Substitutions in a minibinder directed at the bacterial serine/threonine-protein kinase RsbW

Target sequence, RsbW: MSEAHVSDRIEVDAKTQNLAKVREFLHGTIKRSALPAVDINKVVLAVDEAVANIIQHGYAGRDDGKIEVQIDADDKRFTIRVIDSGISYDTARGADANKDLDMKAHVTAGSKRGLGLFIMRKVMDEVRYDSKEGQQNVLTLVKNIKA

Starting minibinder, 88 residues: SPFVRMIKDHLESLSEENLERHLQPHGPMLDIIRYALEEIPREDLPPEERRIVDDFTAALKRATTSVTRREAVDRFKADMRAYNAANQ

Folding the sequences together gives this model.
């Protein structure tokens, strides 16, 4: 059998009405991938949390913000990158978005984006956030494809 | 408790459409919320809040349909609203 390989992207305005477009895009790419059915809802939840967070918090009420979602998958990994140019997780409180925290520590760190990162870390195998001054924010979510 | 408030606020922030999507059987959101609530040390919760959380997590363990999962969520939101109002 040929390896399942997916490489695709979508860009949407950072508006609540565009969550459905991102879900449709995600489901379309999932159908072309080797992602097992048991993991579909986990990946959908993580992407929903990531995109909703950017819409609610990333652009501080601006209506010109953009979100790009890139998906790269092969027979071993399903990788999503969510890209925005809004306010980073780190900017508001100085918190380390890459630190894997239990619930008590997450609440204590004062995350302005609520439960998003906590939920993403519970359902994805890797969650990495890259934010550099003068560059875009990139959230990388990986779900391993195995048995 | 700020832990329980964060979870209540998250559940209240969802539109009816988004909530319904995540209430379906096999949806992981409520399992994650249950695990998060169970991580809270019991000593960090006042007795009545602890009872509300215990009732909610027990209901989620039993809930096998979208209807019973919604009932558990609606009950938890109502109980926390009443608790917060009584403790102002």
């Amino acid at each position: 059998m040929s390896e399942a390989h997916v490489s695709d992207r979508i860009e949407v305005d950072a508006k609540t009405q565009n969550l459905a477009k991102v879900r449709e895009f995600l489901h379309g790419t999932i159908k072309r991938s080797a992602l097992p059915a048991v993991d579909i809802n986990k990946v959908v939840l993580a992407v929903d949390e990531a995109v909703a967070n950017i819409i609610q918090h990333g652009y501080a009420g601006r209506d010109d913000g953009k979100i790009e979602v890139q998906i790269d998958a092969d027979d071993k990994r399903f990788t999503i990158r969510v890209i925005d140019s809004g306010i980073s997780y780190d900017t508001a409180r100085g918190a380390d978005a890459n630190k894997d925290l239990d619930m008590k520590a997450h609440v204590t760190a004062g995350s302005k984006r609520g439960l998003g990162l906590f939920i993403m870390r519970k359902v994805m195998d890797e969650v990495r956030y890259d934010s550099k001054e003068g560059q875009q924010n990139v959230l990388t979510l990986v779900k391993n494809i195995k048995a | 408790s700020p832990f329980v408030r964060m979870i209540k606020d998250h559940l209240e922030s969802l539109s009816e459409e988004n909530l319904e999507r995540h209430l379906q059987p096999h949806g992981p959101m409520l399992d994650i919320i249950r695990y998060a609530l169970e991580e809270i040390p019991r000593e960090d919760l006042p007795p009545e809040e602890r009872r509300i959380v215990d009732d909610f997590t027990a209901a989620l363990k039993r809930a096998t349909t979208s209807v019973t999962r919604r009932e558990a969520v609606d009950r938890f939101k109502a109980d926390m609203r009443a608790y917060n109002a009584a403790n102002q």

The site on RsbW is mostly helical. One part surrounds Val44 and Leu45 with polar residues, including Arg23, His27, Asn41 and the acidic pair Asp48 and Glu49. The other is largely hydrophobic and includes Met103, Val107, Leu115, Phe118 and Ile119. The binder's second helix and the following loop face the polar part, while its first and third helices reach both.

All structures and effects on binding described here are computed predictions, presumably reasonable but not measured. Each mutant is made from, and compared with, the template, meaning the best binder up to that point.

His22Ser + Pro25His is scored against the starting template, and its predicted binding is judged far worse. In the template, His22 of the second helix rests on target Leu45 and hydrogen-bonds to Asp48, while loop residue Pro25 only grazes target Asn41. The mutant cannot be placed reliably. Serine may be too short to replace histidine, or the loop may need proline's rigidity, but the two effects are not separated.

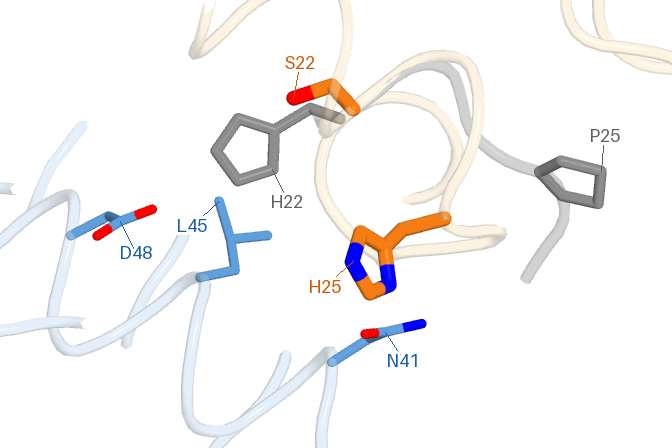
His22Ser + Pro25His laid onto the template's pose, with old side chains in gray, new ones in orange and target Asn41, Leu45 and Asp48 in blue. In every panel, a dashed line is a polar contact in that particular model; only those that persist from model to model count as bonds in the text.

Arg21Tyr amounts to a large predicted improvement. The arginine, in the second helix, lies against target Arg23, bringing like charges together. Tyrosine keeps that packing without the charge, reaches target Val44 and hydrogen-bonds to His27, while binder Glu17 gains a salt bridge to target Arg23. Relief of repulsion and a better fit probably both contribute. This mutant becomes the template.

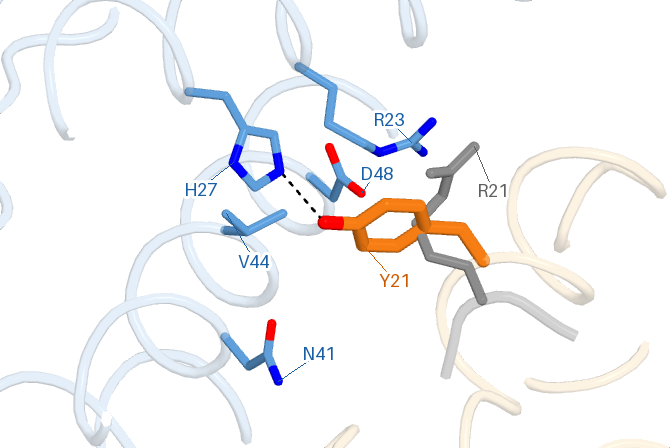
Arg21Tyr with target Arg23, His27, Asn41, Val44 and Asp48.

In the predictions, Glu39Ser appears to be neutral. Glu39, in the third helix, pairs with target Lys122 in the starting design, but in the current template it merely brushes Met103, as does serine. Binder Tyr35 gains packing against target Phe118, and binder His26 loses its backbone hydrogen bond to target Asn41. The template keeps glutamate.

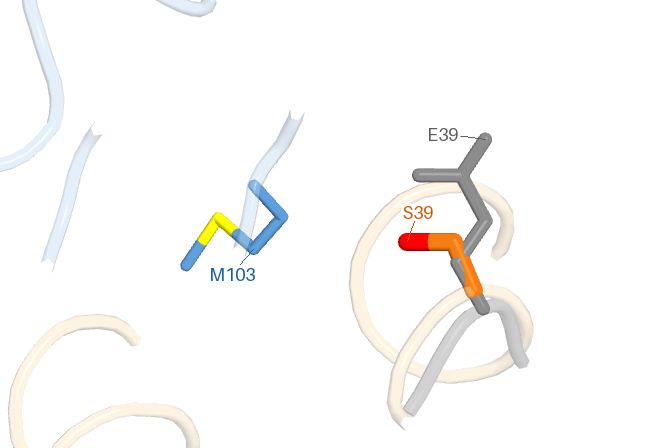
Glu39Ser beside target Met103.

Scoring His22Arg predicts much poorer binding to the target. Arginine forms a salt bridge with target Glu49 but gives up histidine's packing on Leu45 and Asp48 and its hydrogen bond to Asp48. Binder Ile7 also leaves target Met103, and binder Glu17 loses its bridge to target Arg23. In this setting the new charge pair seems not to repay the losses, and the mutant is set aside.

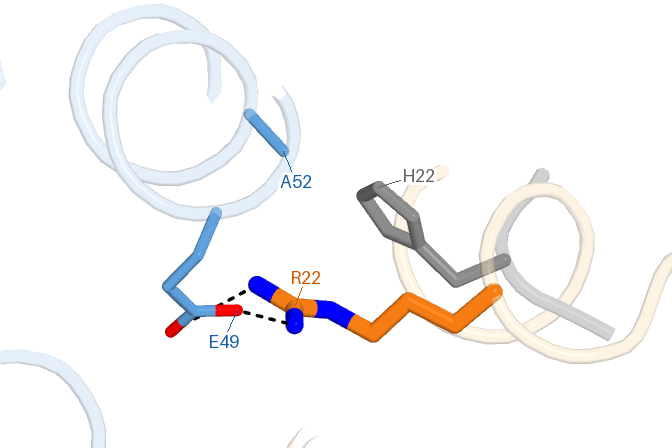
His22Arg near target Glu49 and Ala52, with the old binder laid onto the new pose.

The Met29Ala mutant is expected to bind far less avidly than the template. Met29, early in the third helix, lies against target Leu45, and with alanine there no dependable arrangement of the complex emerges. A methyl group presumably cannot fill the space occupied by methionine's long nonpolar side chain. Met29 stays.

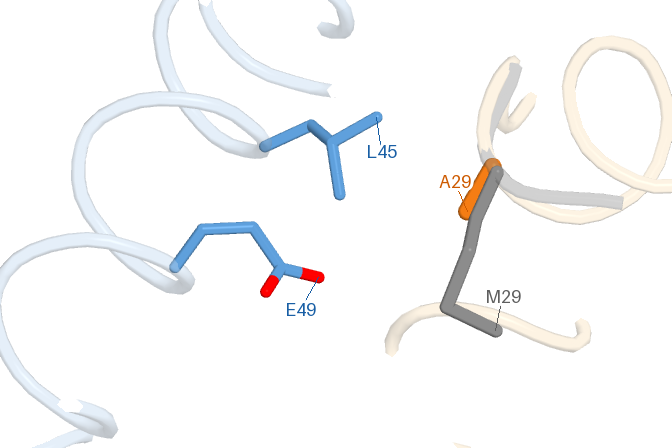
Met29Ala with target Leu45 and Glu49.

The modelled complex with His22Arg + Gly27Phe is likely tighter than that with the template. Loop residue Gly27 hardly reaches target Asn41, whereas phenylalanine covers Asn41, Val44 and Leu45. Arg22 now packs against target Leu45 and bridges both Asp48 and Glu49, although binder Asn18 loses a hydrogen bond to target Arg23. Since His22Arg alone fares badly on the same template, Phe27 accounts for the reversal, perhaps by seating the binder where arginine can reach both acids. Both substitutions enter the template.

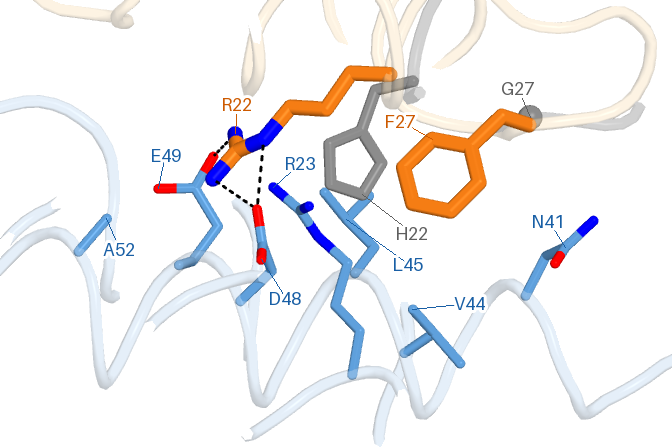
His22Arg + Gly27Phe with target Arg23, Asn41, Val44, Leu45, Asp48, Glu49 and Ala52.

Arg22Leu + Phe27Tyr is compared with the new template, and its computed binding is judged far worse. No trustworthy pose is obtained, so the new contacts are unknown. Leucine cannot form salt bridges with target Asp48 and Glu49, and tyrosine adds a hydroxyl to a ring that sat against nonpolar Val44 and Leu45. Either could be responsible, and neither is kept.

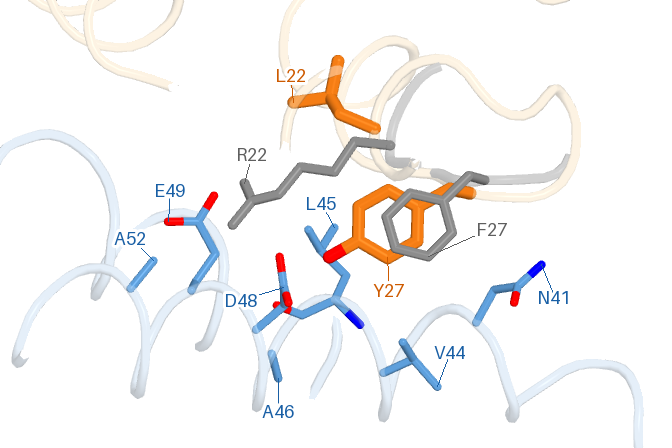
Arg22Leu + Phe27Tyr laid onto the template's pose, near target Asn41, Val44, Leu45, Asp48 and Glu49.

For Ile7Val + Ile32Val + Tyr35Glu, the prediction is an improvement. Val7, in the first helix, still meets target Leu115. In the third helix, Val32 keeps target Ile119 and Lys122 but releases Val123, and position 35 has no lasting contact before or after. Binder Phe3 and Ile33 gain target Phe118 and Leu115, respectively, while binder Met6 and Arg22 lose target Val107 and Leu45. The smaller side chains may let the helices settle differently, but no single substitution can be credited. All three are carried forward.

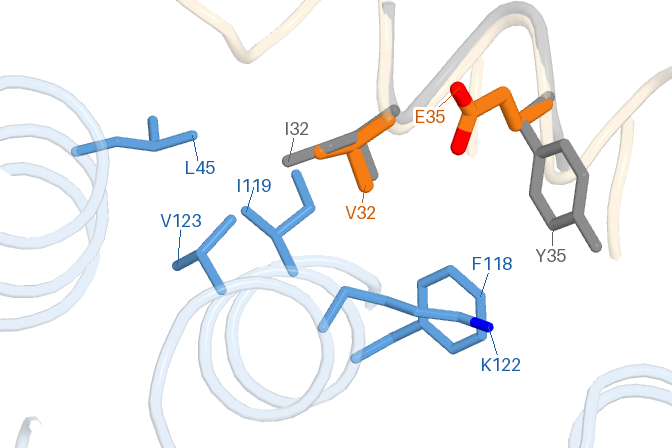
Ile32Val and Tyr35Glu with target Leu45, Phe118, Ile119, Lys122 and Val123.

As modelled, Ile40Val appears to leave binding unaffected. Ile40, in the loop after the third helix, touches target Met103, and the shorter valine has no steady partner. That contact seems dispensable, possibly because binder Phe3 also covers the methionine. The template is unchanged.

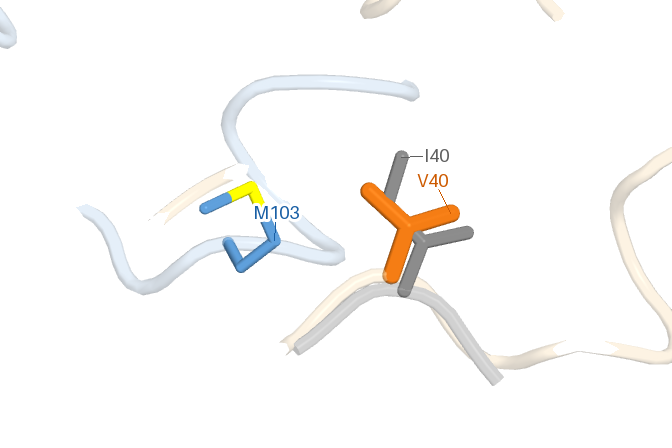
Ile40Val beside target Met103.

Scoring Ser13Asn suggests no change in predicted binding. Either residue at this first-helix position makes a backbone hydrogen bond with target Gln56, an interaction that plausibly tolerates an exchange of small polar side chains. Ser13 is retained.

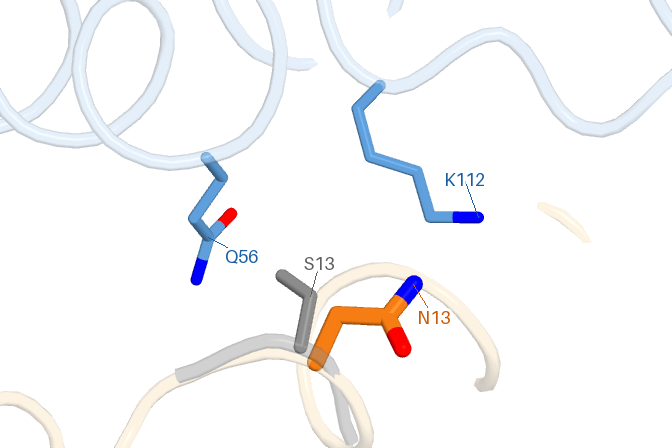
Ser13Asn with target Gln56 and Lys112.

The Arg22Lys mutant is predicted to bind about as well as the template. Lysine preserves the salt bridges to target Asp48 and Glu49, with its packing shifted from Glu49 to Asp48. With Phe27 in place, a positive charge on a long side chain seems to matter more than arginine's particular shape. The template keeps Arg22.

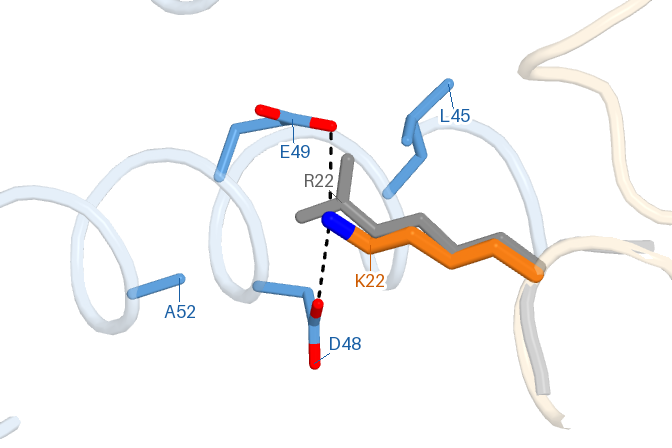
Arg22Lys with target Leu45, Asp48, Glu49 and Ala52.

The computed complex with Phe3Val + His26Glu + Ile33Leu is likely looser than that with the template. Phe3, in the first helix, spreads across target Met103, His106, Val107, Leu115 and Phe118, whereas valine reaches only Met103. Glu26 preserves the loop's backbone hydrogen bond to target Asn41, but Leu33 only skims target Leu115, against which isoleucine packed. Binder Val7 also loses that leucine, although binder Met6 and His10 gain target Val107 and Ile119. Reduced hydrophobic coverage is a plausible cause, and the mutant is dropped.

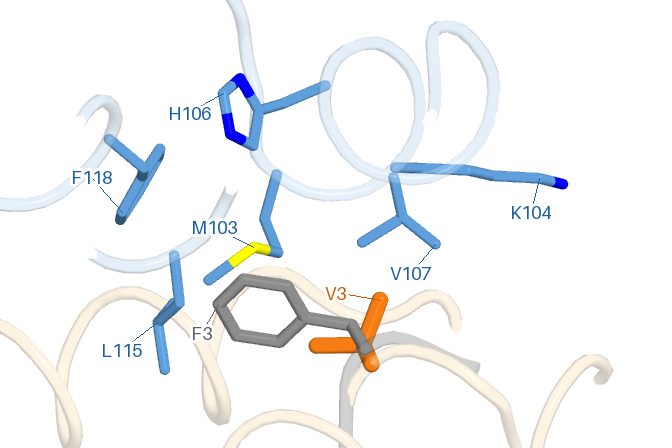
Phe3Val with target Met103, Lys104, His106, Val107, Leu115 and Phe118.

When Arg22Glu + Glu39Pro is scored against the template, its predicted binding is judged worse. Glu22 puts a negative charge beside target Asp48 and Glu49, replacing salt bridges with likely repulsion. Pro39 loses only glancing contacts with target Met103 and Lys122, though proline could also disturb the helix end. Binder His10 gains packing on target Ile119. Charge reversal is the more evident explanation, but it is not isolated. Neither substitution is adopted.

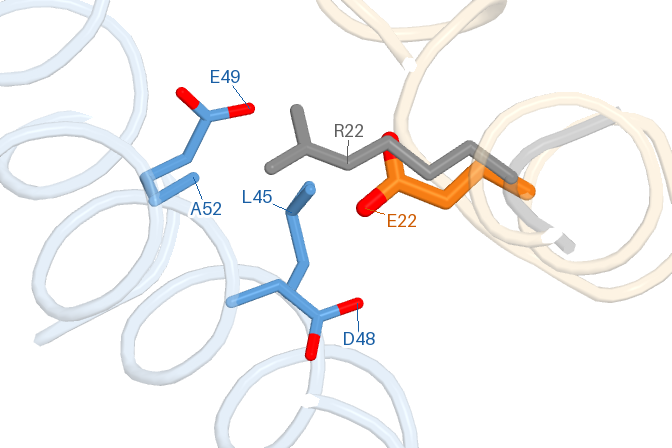
Arg22Glu with target Leu45, Asp48, Glu49 and Ala52.

His10Val amounts to a large predicted setback. His10, in the first helix, hydrogen-bonds to target Glu49 and leans on Leu115, and valine keeps only the latter contact. The losses spread, with binder Phe3 leaving target Phe118, Ser13 losing its bond to target Gln56, and Arg22 no longer packing on target Glu49 and approaching the like-charged Arg23. Histidine's hydrogen bond may help align the binder across both parts of the site. His10 stays.

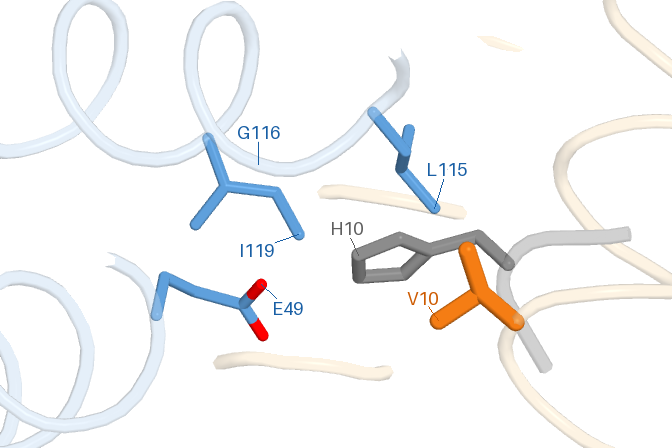
His10Val with target Glu49, Leu115, Gly116 and Ile119.

In the predictions, Leu14Thr + Pro28Glu appears to compromise binding severely. Loop position 14 scarcely meets target Gln56 with either residue. Pro28, at the start of the third helix, sits against target Asn41 and Leu45, and glutamate trades the Leu45 contact for a salt bridge to Lys42. Binder Tyr21, Arg22 and Phe27 lose packing on target Val44, Glu49 and Asn41, respectively. Proline may hold this region in shape, although Thr14 could also affect the fold. The pair is rejected.

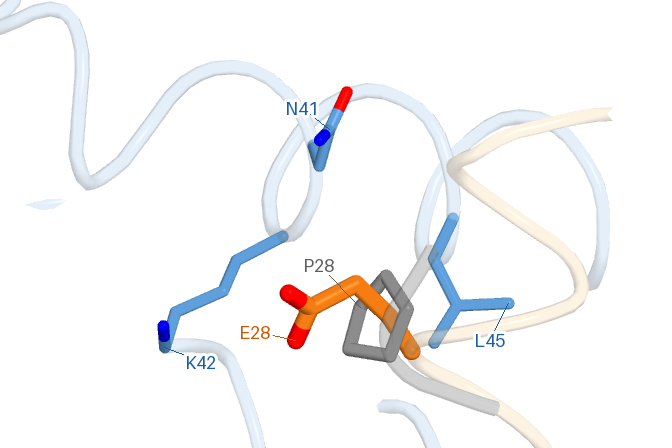
Pro28Glu with target Asn41, Lys42 and Leu45.

Scoring Tyr21Asp predicts far poorer binding. Aspartate forms a salt bridge with target Arg23 but forfeits the ring's packing on Arg23 and Val44 and the hydrogen bond to His27. Binder Pro28 gains target Lys42, while Arg22 loses packing on target Glu49. Since residues of either charge rank well below tyrosine here, aromatic packing and the hydrogen bond seem more valuable than charge pairing. Tyr21 remains.

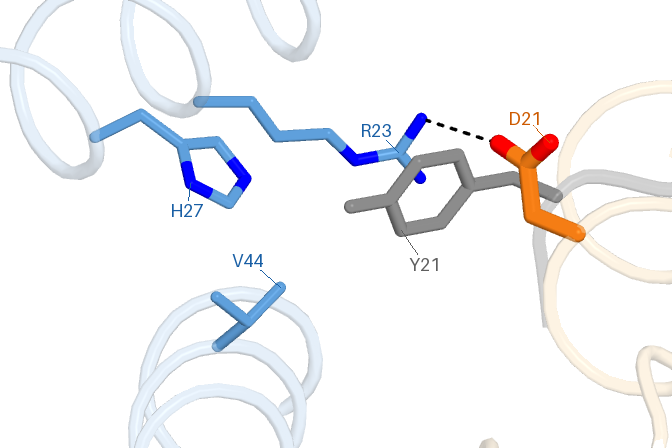
Tyr21Asp with target Arg23, His27 and Val44.

The Tyr21Phe + Arg22Asn + Glu39Ile mutant is expected to bind less avidly than the template. Phe21 still lies on target Arg23 and Val44 but lacks the hydroxyl that bonds to His27. The short, neutral Asn22 loses the salt bridges and only brushes target Leu45 and Asp48. Ile39 gains packing on target Met103 and Lys104, and binder Glu35 pairs with target Lys122, apparently without offsetting the lost polar contacts. The template stands.

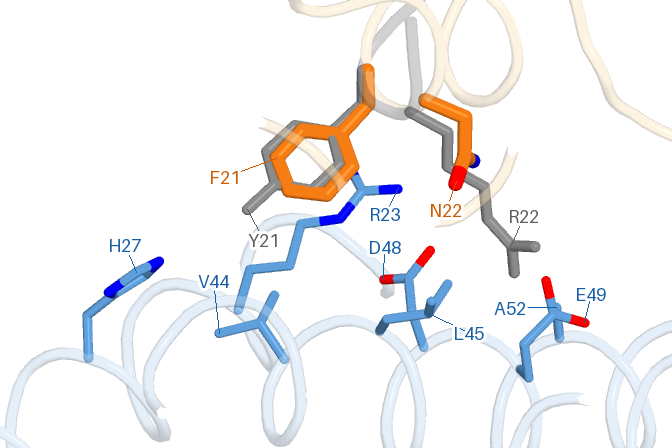
Tyr21Phe and Arg22Asn with target Arg23, His27, Val44, Leu45, Asp48, Glu49 and Ala52.

The modelled complex with Phe3Ile + Val7Leu is likely looser than the template's. Ile3 touches target Met103, Lys104 and Val107 but misses His106, Leu115 and Phe118, which the ring reached. Leu7 meets target Leu115 as valine did, while binder Ile33 loses that contact and Met6 gains target Val107. The result again suggests that a branched aliphatic residue replaces Phe3 poorly, though added bulk at position 7 may contribute. Neither substitution is kept.

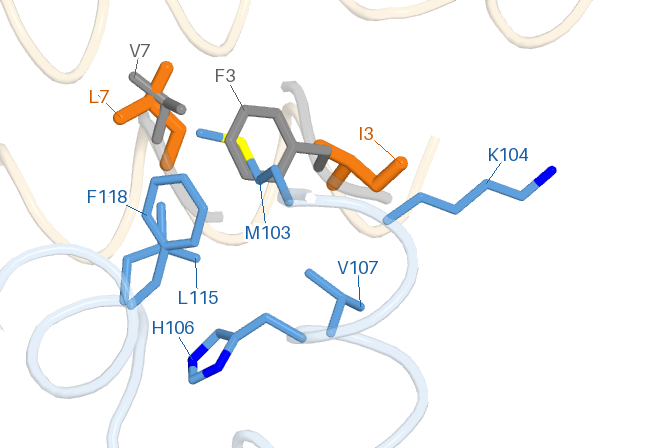
Phe3Ile + Val7Leu with target Met103, Lys104, His106, Val107, Leu115 and Phe118.

Glu17Asp + Arg22Tyr is weighed against the template, and its computed binding is judged worse. Glu17, in the second helix, by now only grazes target Arg23, and aspartate makes no persistent contact. Tyr22 packs against target Asp48 and hydrogen-bonds to it, but offers no positive charge to Asp48 or Glu49. The missing salt bridges are the likelier cause, and the template is retained.

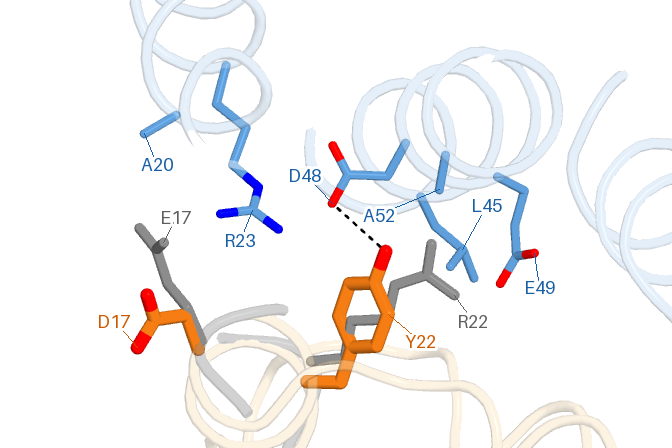
Glu17Asp + Arg22Tyr with target Ala20, Arg23, Leu45, Asp48, Glu49 and Ala52.

The best design of the series carries Ile7Val + Arg21Tyr + His22Arg + Gly27Phe + Ile32Val + Tyr35Glu. It is predicted to bind far better than the starting design, and its interface is modelled with confidence.

Final sequence: SPFVRMVKDHLESLSEENLEYRLQPHFPMLDVIREALEEIPREDLPPEERRIVDDFTAALKRATTSVTRREAVDRFKADMRAYNAANQ

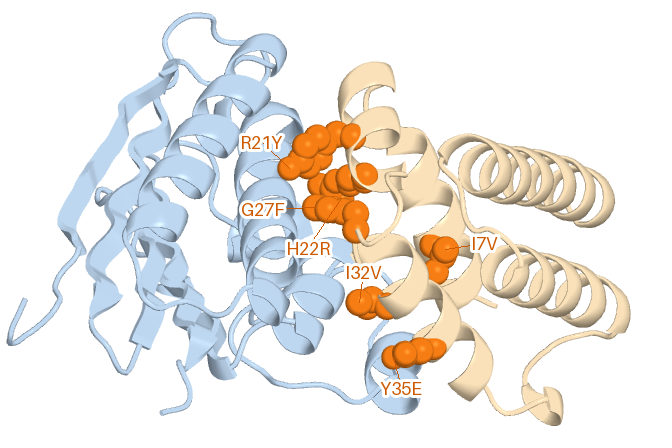
The final complex, with RsbW in pale blue, the binder in pale orange and the side chains that differ from the start as orange spheres.

On the polar side of the site, the predictions favor a binder with tyrosine at position 21, lying on target Arg23 and Val44 and bonding to His27. They favor nonpolar cover for target Leu45 from binder Phe27, Pro28 and Met29. The target's acidic pair is best met by binder His10 and by arginine or lysine at position 22, though the basic residue is supported only in the presence of Phe27. On the hydrophobic side, the favored binder has an aromatic ring at position 3, valines at 7 and 32, and isoleucine at 33, preferences inferred from combined substitutions. Binder positions 13, 39 and 40 tolerate the single substitutions tried.

The predictions disfavor arginine or aspartate at binder position 21, valine at 10 and alanine at 29, as well as the combinations that replace Arg22 with an acidic or neutral residue. They also argue against trading close packing for a new salt bridge, since His22Arg alone, Tyr21Asp and Leu14Thr + Pro28Glu each gain a charge pair and still rank far below their templates.